Interviewer: The target is peptide chain release factor N(5)-glutamine methyltransferase from Muribaculaceae: MPLTLSRFVRDAVSRLEKCYSGDEARSIVLGLCGDFLGTERFEHVINPDYPISVENEARLEEAMRRLENMEPLQYVTGKAYFYGMELYVDKAVLIPRQETEELCRLALDSFRTSGNRSHGAGNLPGSGLRILDVCTGSGCIAWAMSANLPGAAVFGCDISYPALEIASSQKTGARCPVFFQNDILSGDFPVTDDFDAILSNPPYVTSSEKRLMSRNVLDYEPHSALFVTDEDPLVFYRALAGLASAHLKPEGFGIVEINEAFGDGCRGLFMDYGFSNSVIIKDLNGKDRFCRFSR

The starting design is a 74-residue minibinder: LPRRPGRKELEVVAIRNPERDTATLRFRAEGRDNVLVVFKGVVDTELGVLEVLLLFLGEEVLDKYNVEVIYRER

Predicted starting complex, target first:
């Protein structure tokens, strides 16, 4: 008897319940089926006898072994969904977070509020704007900007060359951002002209907080994209403030994702660098998550 | 572009990665020895390279540099 969709889903959920809650295991299995088989979310209920080919059965079994070892679904499928885009990911990049989508919304709202939407000669949204995504990782912020502001010159930087290869390889249909290697902690910056916006989701998880993280983050996601020392937890924010002091246009703004434990420290740091309009913004869960700054 | 006396030399190494359909440009800028720009697609003409340099370094690149492009494949 060939394997059916309903049998696979039941058996796969049972296998993952050893590592995950029942609801989480089901979500992972349905996501896997959607990616590997093209099935709709409830197809296992509507069409329970949907046949799984021998080829797909082998693919699903290999994927299940990785999932049982706590590998994130996004690395198993090689895909993450972010701001309406399907992005390639692998272990070289942080999996884009849902909170970071809110950073993108805040940035786009800031352009609308300032009236800078599309005053350029080309009539494209964002014409004449220059936007920098620092610690770009998969390029998720940079690509969201390019997709929503097709007239903008969008840049992304990261210290990780493998991350930049992933970021440059995305197939979103938007204009590719200019990705470049840069260690912002070095104090050197190779781009000459200033930016209308500087955006970043930098590393901010402290060494002490590391013990609180799940295995699928600790064992699989890049530590250089996540962690800072307990002794200098704001190191990336100091570097970002210096970069912005030198390269943000007078009427420009920045938005950075922050560690909720250090919001006041982060805000004070940007104010010390001359960004008198520095504000902490909560995420949808009521946690201090972003700092927006301007002169 | 024709070489002109009085311009600085800018060597750009263009490295293709056909597996990911990307190219990397490597050059010096403002005292940095290794500026790496990663770009989607193939950058295999002086005009294509120049477009990237203009975005990165600004329009003065046309007046300040003689650009030499060296092509490599990974």
């Amino acid at each position: 008897m060939p394997l059916t969709l309903s049998r696979f889903v039941r058996d796969a959920v049972s296998r993952l319940e050893k590592c995950y809650s029942g609801d989480e295991a089901r979500s992972i299995v349905l996501g896997l089926c959607g990616d590997f088989l093209g099935t709709e979310r409830f197809e296992h209920v509507i069409n329970p006898d949907y046949p799984i080919s021998v080829e797909n059965e082998a693919r699903l079994e290999e994927a299940m072994r990785r999932l049982e070892n706590m590998e994130p679904l996004q690395y198993v499928t090689g895909k993450a969904y972010f701001y309406g885009m399907e992005l390639y990911v692998d272990k070289a990049v942080l999996i884009p977070r849902q909170e970071t989508e809110e950073l993108c919304r805040l940035a786009l709202d800031s352009f609308r509020t300032s009236g800078n939407r599309s005053h350029g000669a080309g009539n494209l949204p964002g014409s004449g704007l220059r936007i920098l995504d620092v610690c770009t990782g998969s390029g998720c912020i940079a690509w969201a900007m390019s997709a929503n502001l097709p007239g903008a010159a969008v840049f992304g930087c990261d210290i990780s060359y493998p991350a930049l290869e992933i970021a440059s390889s995305q197939k979103t249909g938007a204009r590719c951002p200019v990705f470049f290697q840069n260690d912002i902690l070095s104090g050197d910056f190779p781009v000459t002209d200033d930016f209308d916006a500087i955006l970043s989701n930098p590393p901010y998880v402290t060494s002490s907080e590391k013990r609180l993280m799940s295995r699928n983050v600790l064992d699989y996601e890049p530590h250089s994209a996540l962690f800072v020392t307990d002794e200098d937890p704001l190191v990336f924010y100091r570097a970002l403030a210096g970069l912005a002091s030198a390269h943000l246009k007078p009427e420009g703004f920045g938005i950075v994702e922050i560690n909720e434990a250090f919001g006041d420290g982060c805000r004070g740091l940007f104010m010390d660098y001359g960004f008198s309009n520095s504000v902490i913004i909560k995420d949808l869960n009521g946690k201090d998550r972003f700092c927006r700054f301007s002169r | 572009l024709p070489r002109r006396p009085g311009r600085k030399e800018l060597e750009v190494v263009a490295i293709r990665n056909p597996e990911r359909d990307t190219a990397t440009l490597r050059f010096r800028a403002e005292g940095r020895d290794n500026v790496l720009v990663v770009f989607k697609g193939v950058v295999d003409t002086e005009l294509g390279v120049l477009e990237v340099l203009l975005l990165f370094l600004g329009e003065e690149v046309l007046d300040k540099y003689n650009v030499e492009v060296i092509y490599r494949e990974r």

How does it sit?

Designer: Its third strand pairs with the target's backbone at Phe179 and Gln181. The binder's Asn17, Arg20, Thr22, Thr24 and Arg74 meet the target helix carrying Tyr161 and Glu165, while its Phe56 lies against Val178, Phe180, Pro190 and Val191. Any residue numbered above 74 is the target's. These structures, and every effect on binding, are computational judgments from a prediction of the interface, not measurements.

Interviewer: What does Thr22Asp/Leu57Pro do?

Designer: The predicted effect is strongly negative, with no reliable placement of the binder. Thr22 donates or accepts a hydrogen bond at the target's Glu165, which aspartate might repel. Leu57 only grazes the target, but proline could disrupt its helix. Either substitution could be responsible.

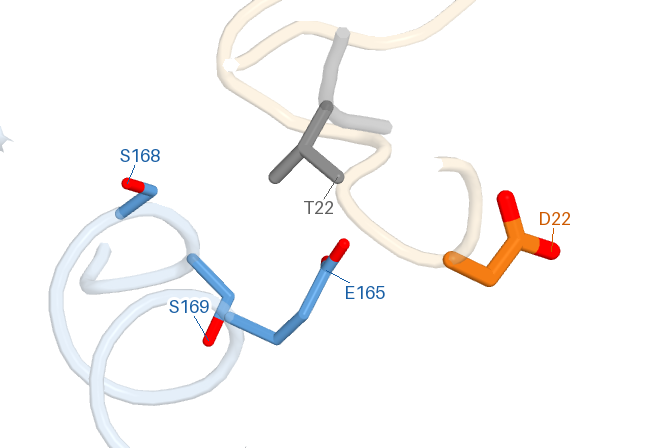
Thr22Asp laid onto the earlier pose near Glu165, Ser168 and Ser169, with the old side chain gray, the new orange and target residues blue. Only one of the repeated predictions is pictured each time, with dashes for its possible hydrogen bonds; the discussion ignores those that don't recur across predictions.

Interviewer: And Phe56Ser?

Designer: It comes out far behind in the prediction, without a dependable pose. Serine is small and polar, so it presumably cannot cover the hydrophobic patch around the target's Phe180 and Pro190 as the ring does.

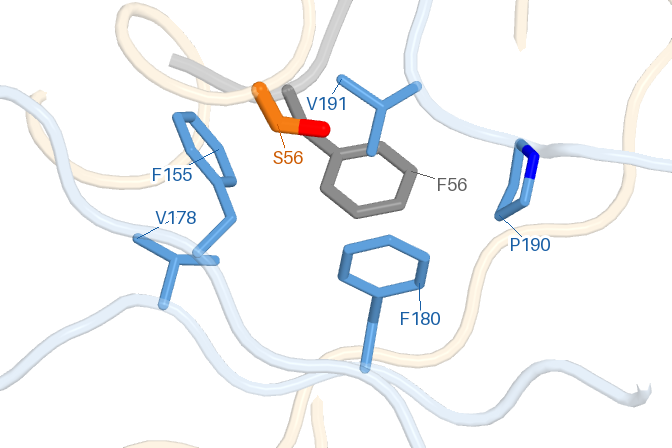
Phe56Ser with target Phe155, Val178, Phe180, Pro190 and Val191.

Interviewer: How about Arg16Pro/Val35Arg?

Designer: It comes out about level. Position 16, in the first strand, has no lasting contact either way. Val35 rests on the target's Pro190, whereas arginine just brushes His247. The binder shifts, losing Leu36's backbone bond to Gln181 but gaining a salt bridge from Arg32 to Asp193, perhaps an even trade.

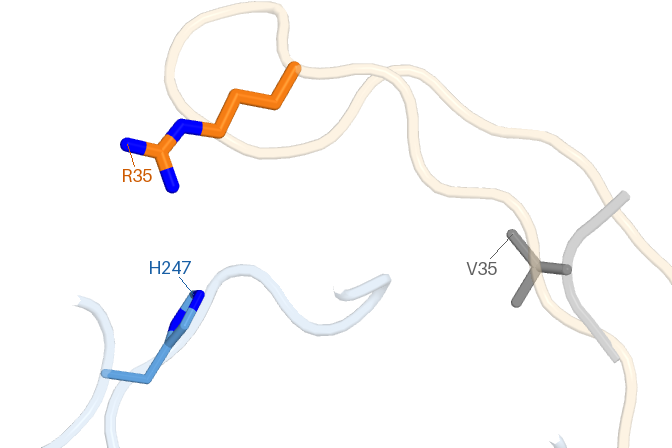
Val35Arg near target His247, with the old binder laid onto the new pose.

Interviewer: What about Leu55Phe?

Designer: The predicted effect is neutral, so the starting design remains the parent sequence. This second-helix position now sits more fully against the target's Phe155 and Val178, but neighboring Phe56 loses its backbone bond to Thr192, which may cancel the gain.

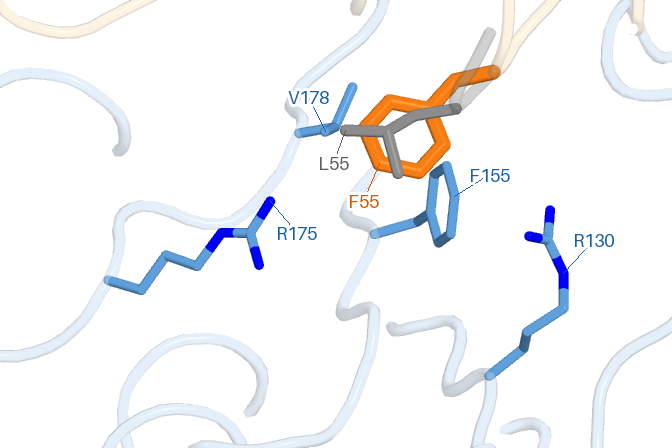
Leu55Phe with target Arg130, Phe155, Arg175 and Val178.

Interviewer: How does Val37Glu fare?

Designer: It comes out far ahead in the prediction and becomes the parent sequence. Valine only skims the target's strand. In a shifted pose, glutamate hydrogen-bonds to Tyr161 and lies against it, while its backbone pairs with Gln181. Tyrosine's hydroxyl suits a carboxylate, though the whole rearrangement may contribute, including the binder's Glu30 and Asn34 reaching Val191.

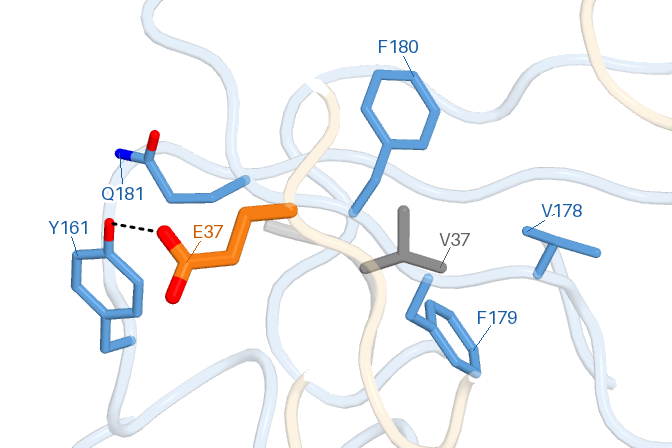
Val37Glu with target Tyr161, Phe179 and Gln181.

Interviewer: And Glu60Lys?

Designer: The predicted effect is positive, and the substitution is kept. Glu60, in the third helix, has no stable partner. Lysine forms a salt bridge with the target's Asp194 and a backbone hydrogen bond to Asp193, so positive charge plausibly suits this acidic loop.

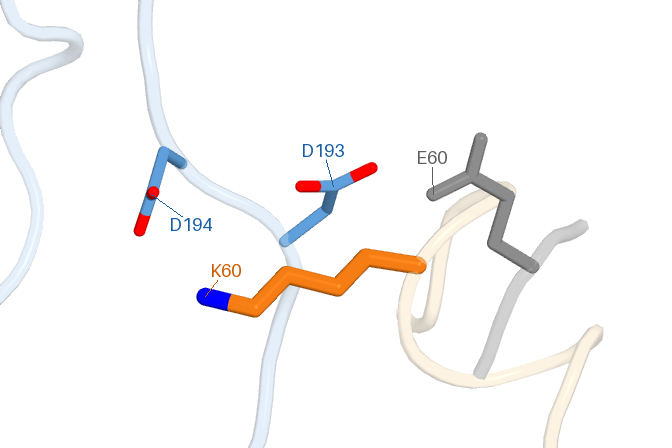
Glu60Lys with target Asp193 and Asp194.

Interviewer: What happens with Val38Ala/Phe56Ile?

Designer: That variant falls far behind, with no trustworthy predicted pose. Val38 has only glancing contacts in the parent sequence, while Phe56 nestles among the target's Phe155, Phe180 and Pro190. Given the serine result, I suspect the lost ring, although neither substitution is isolated here.

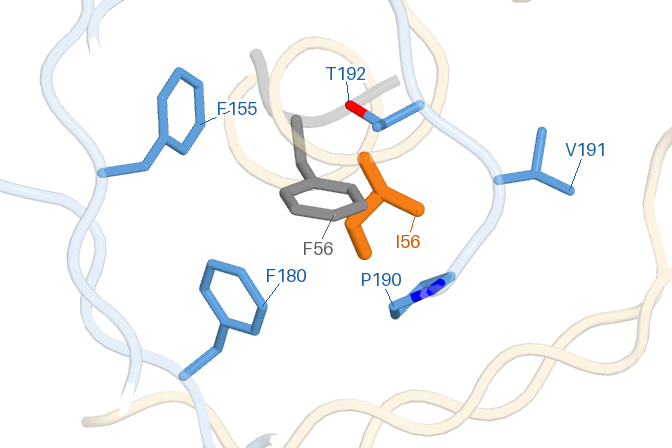
Phe56Ile laid onto the earlier pose, with target Phe155, Phe180 and Pro190.

Interviewer: What does Lys40Arg do?

Designer: The prediction is essentially unchanged, and lysine stays. In the first helix, Lys40 touches the target's Ser168 and hydrogen-bonds to Ser169. Arginine does neither, but the binder moves and its Asp21 gains a salt bridge with Lys171, possibly compensating.

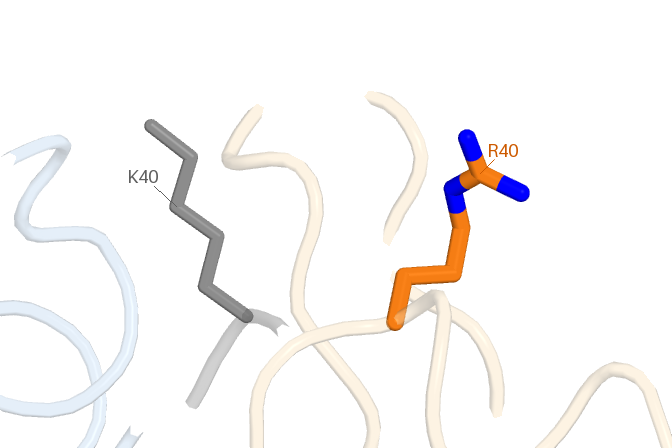
Lys40Arg, with the old binder laid onto the new pose.

Interviewer: And Glu30Lys/Lys40Arg?

Designer: Here the predicted effect is negative. The pose shifts, loop position 30 loses its contact with the target's Val191, and position 40 exchanges the serines for Val178. Since Lys40Arg alone is neutral, Glu30Lys is the likelier cause, at least in this combination.

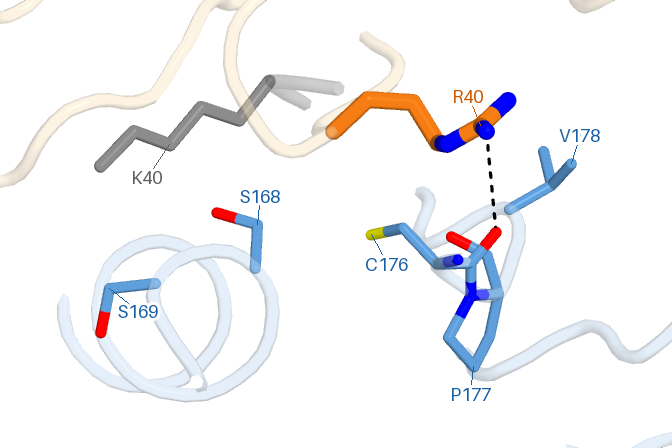
Lys40Arg with target Ser168, Ser169 and Val178.

Interviewer: How about Phe27Leu?

Designer: It comes out far behind in the prediction. Phe27, in the second strand, hardly reaches the target's Val191, so losing that contact explains little. The ring may support the binder's own fold: with leucine the pose changes, and Arg32 loses its salt bridge to the target's Asp188.

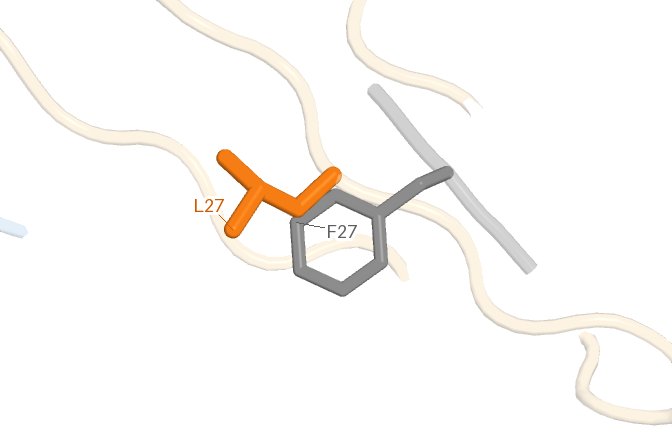
Phe27Leu, with the old binder laid onto the new pose.

Interviewer: What about Lys40Trp/Val61Tyr?

Designer: The predicted effect is positive, and both enter the parent sequence. The direct contacts don't explain it: Trp40 finds no consistent partner, and Tyr61, in the third helix, keeps valine's contact with the target's Thr192 but drops Val191. A shift bringing the binder's Thr22 against Ser168 and Ser169 may help.

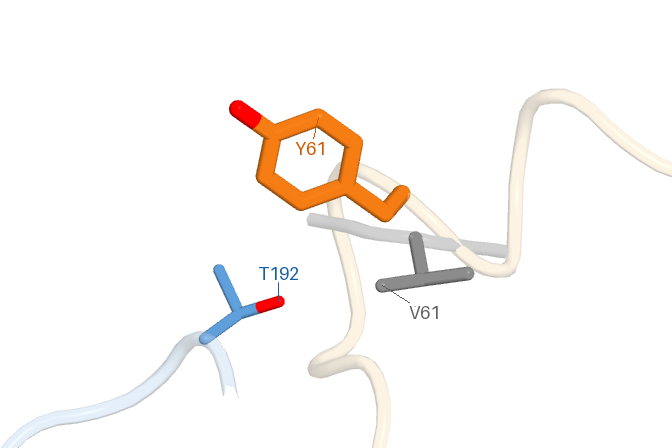
Val61Tyr near target Thr192, with the old binder laid onto the new pose.

Interviewer: How does Leu57Glu fare?

Designer: The predicted effect is sharply negative, leaving no convincing pose. Leu57 hydrogen-bonds to the target's Thr192 through the backbone, which glutamate could also do. Its charge, however, may be unwelcome near Asp193 and Asp194.

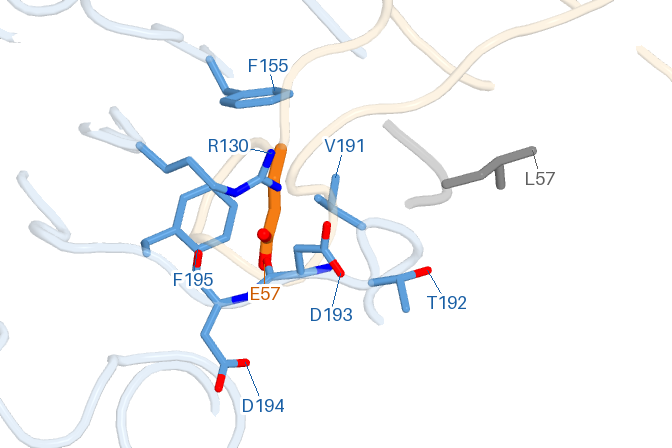
Leu57Glu laid onto the earlier pose, with target Thr192, Asp193 and Asp194.

Interviewer: And Phe39Val/Leu57Met?

Designer: This variant lands far behind in the prediction. Met57 retains the backbone bond to Thr192. Phe39, in the third strand, spans the target's Trp143, Ser168 and Cys176, while the shorter valine reaches only Cys176. That lost coverage is a plausible cause, though methionine may contribute.

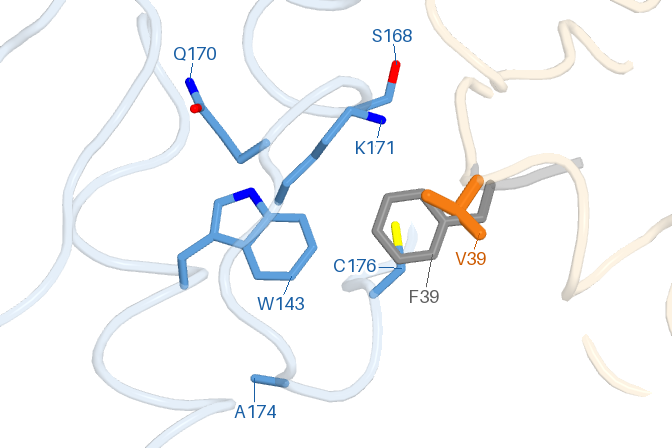
Phe39Val with target Trp143, Ser168 and Cys176.

Interviewer: What does Glu37Val/Leu47Glu do?

Designer: It comes out ahead in the prediction, and both are kept. In the parent sequence, Glu37 no longer bonds to Tyr161 and sits near the like-charged Glu165. Valine fits against the target's Tyr161, Leu164 and Ser168, keeping the backbone pairing with Phe179, so the preferred residue probably depends on the pose. Position 47, in the second helix, has no lasting target contact either way, but could act indirectly.

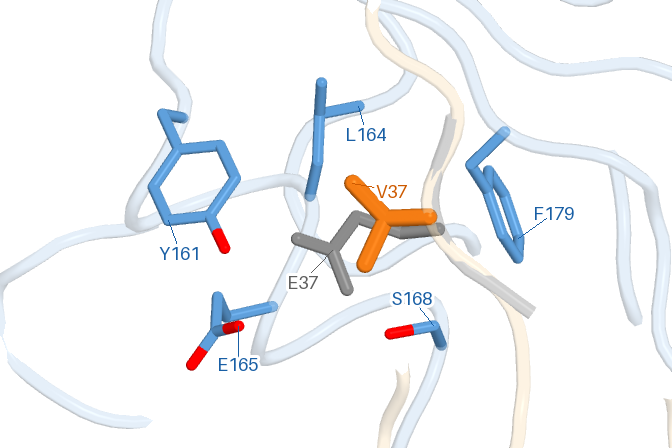
Glu37Val with target Tyr161, Leu164, Glu165, Ser168 and Phe179.

Interviewer: How about Thr22Tyr/Arg74Asn?

Designer: The predicted effect is negative. Tyr22 gains a hydrogen bond to the target's Glu165 but gives up threonine's contacts with Ser168 and Ser169. Asparagine at the binder's end loses the salt bridge to Glu165, and the hydrogen bonds from Asn17 and Thr24 also disappear. The losses seem to outweigh the gain.

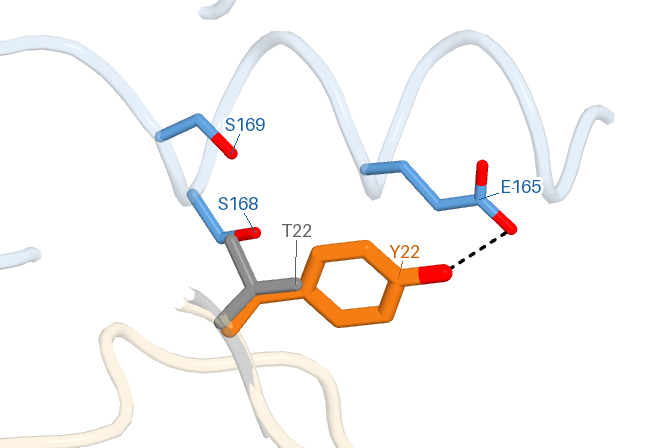
Thr22Tyr with target Glu165, Ser168 and Ser169.

Interviewer: And Arg32Glu/Leu36Phe?

Designer: It comes out far behind in the prediction. Arg32 forms a salt bridge with the target's Asp188 and lies along Phe189 and Pro190; glutamate loses all of that. Further along the third strand, position 36 leaves Val178 and Phe180 for Pro190. Charge reversal and added bulk could each be to blame.

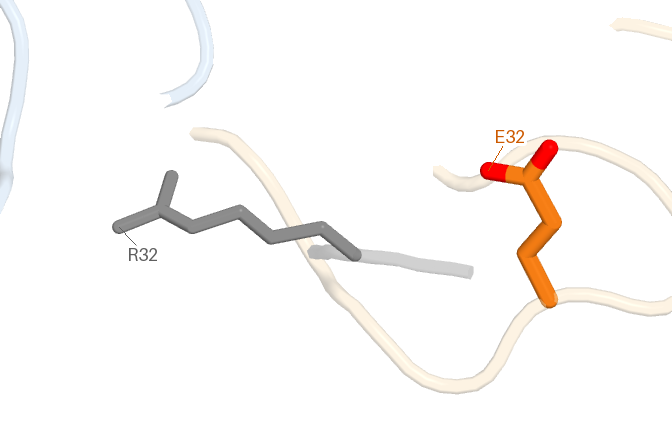
Arg32Glu, with the old binder laid onto the new pose.

Interviewer: Which design ranks best overall?

Designer: The one carrying Lys40Trp/Leu47Glu/Glu60Lys/Val61Tyr, with valine again at position 37. It comes out far ahead of the start, with a confidently predicted interface: LPRRPGRKELEVVAIRNPERDTATLRFRAEGRDNVLVVFWGVVDTEEGVLEVLLLFLGEKYLDKYNVEVIYRER

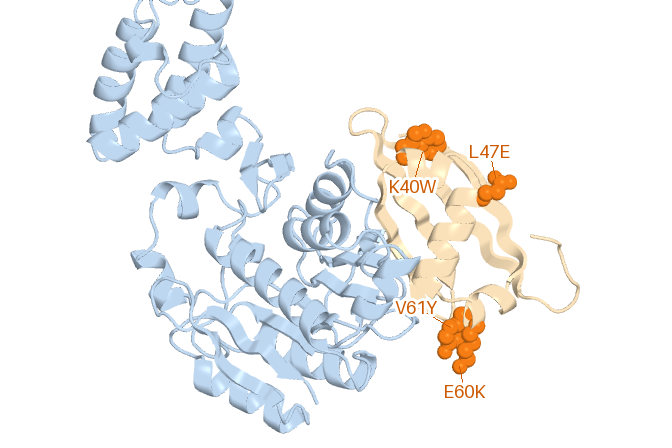
The final complex, with the target pale blue, the binder pale orange and side chains differing from the start as orange spheres.

Interviewer: What does this target want from a binder?

Designer: The predictions favor a strand that pairs with the target's Phe179 and Gln181 and carries hydrophobic side chains at 35, 36, 37 and 39, with phenylalanine at 56 covering Phe155, Phe180 and Pro190. Around that core, they favor arginine at 32 for the target's Asp188, arginines at 20 and 74 for Asp90 and Glu165, and compact polar residues at 17, 22 and 24 along the target's helix. Lysine is preferred to glutamate at 60, although its salt bridge is absent from the final model.

They argue against shrinking the binder's Phe56 or Phe27 and against glutamate at 57. Less certainly, because the substitutions come in pairs, they disfavor shrinking Phe39 or reversing the charge at 30 or 32. Glutamate at 37 looks useful when it can hydrogen-bond to the target's Tyr161, and valine looks better when the pose puts that position beside Glu165.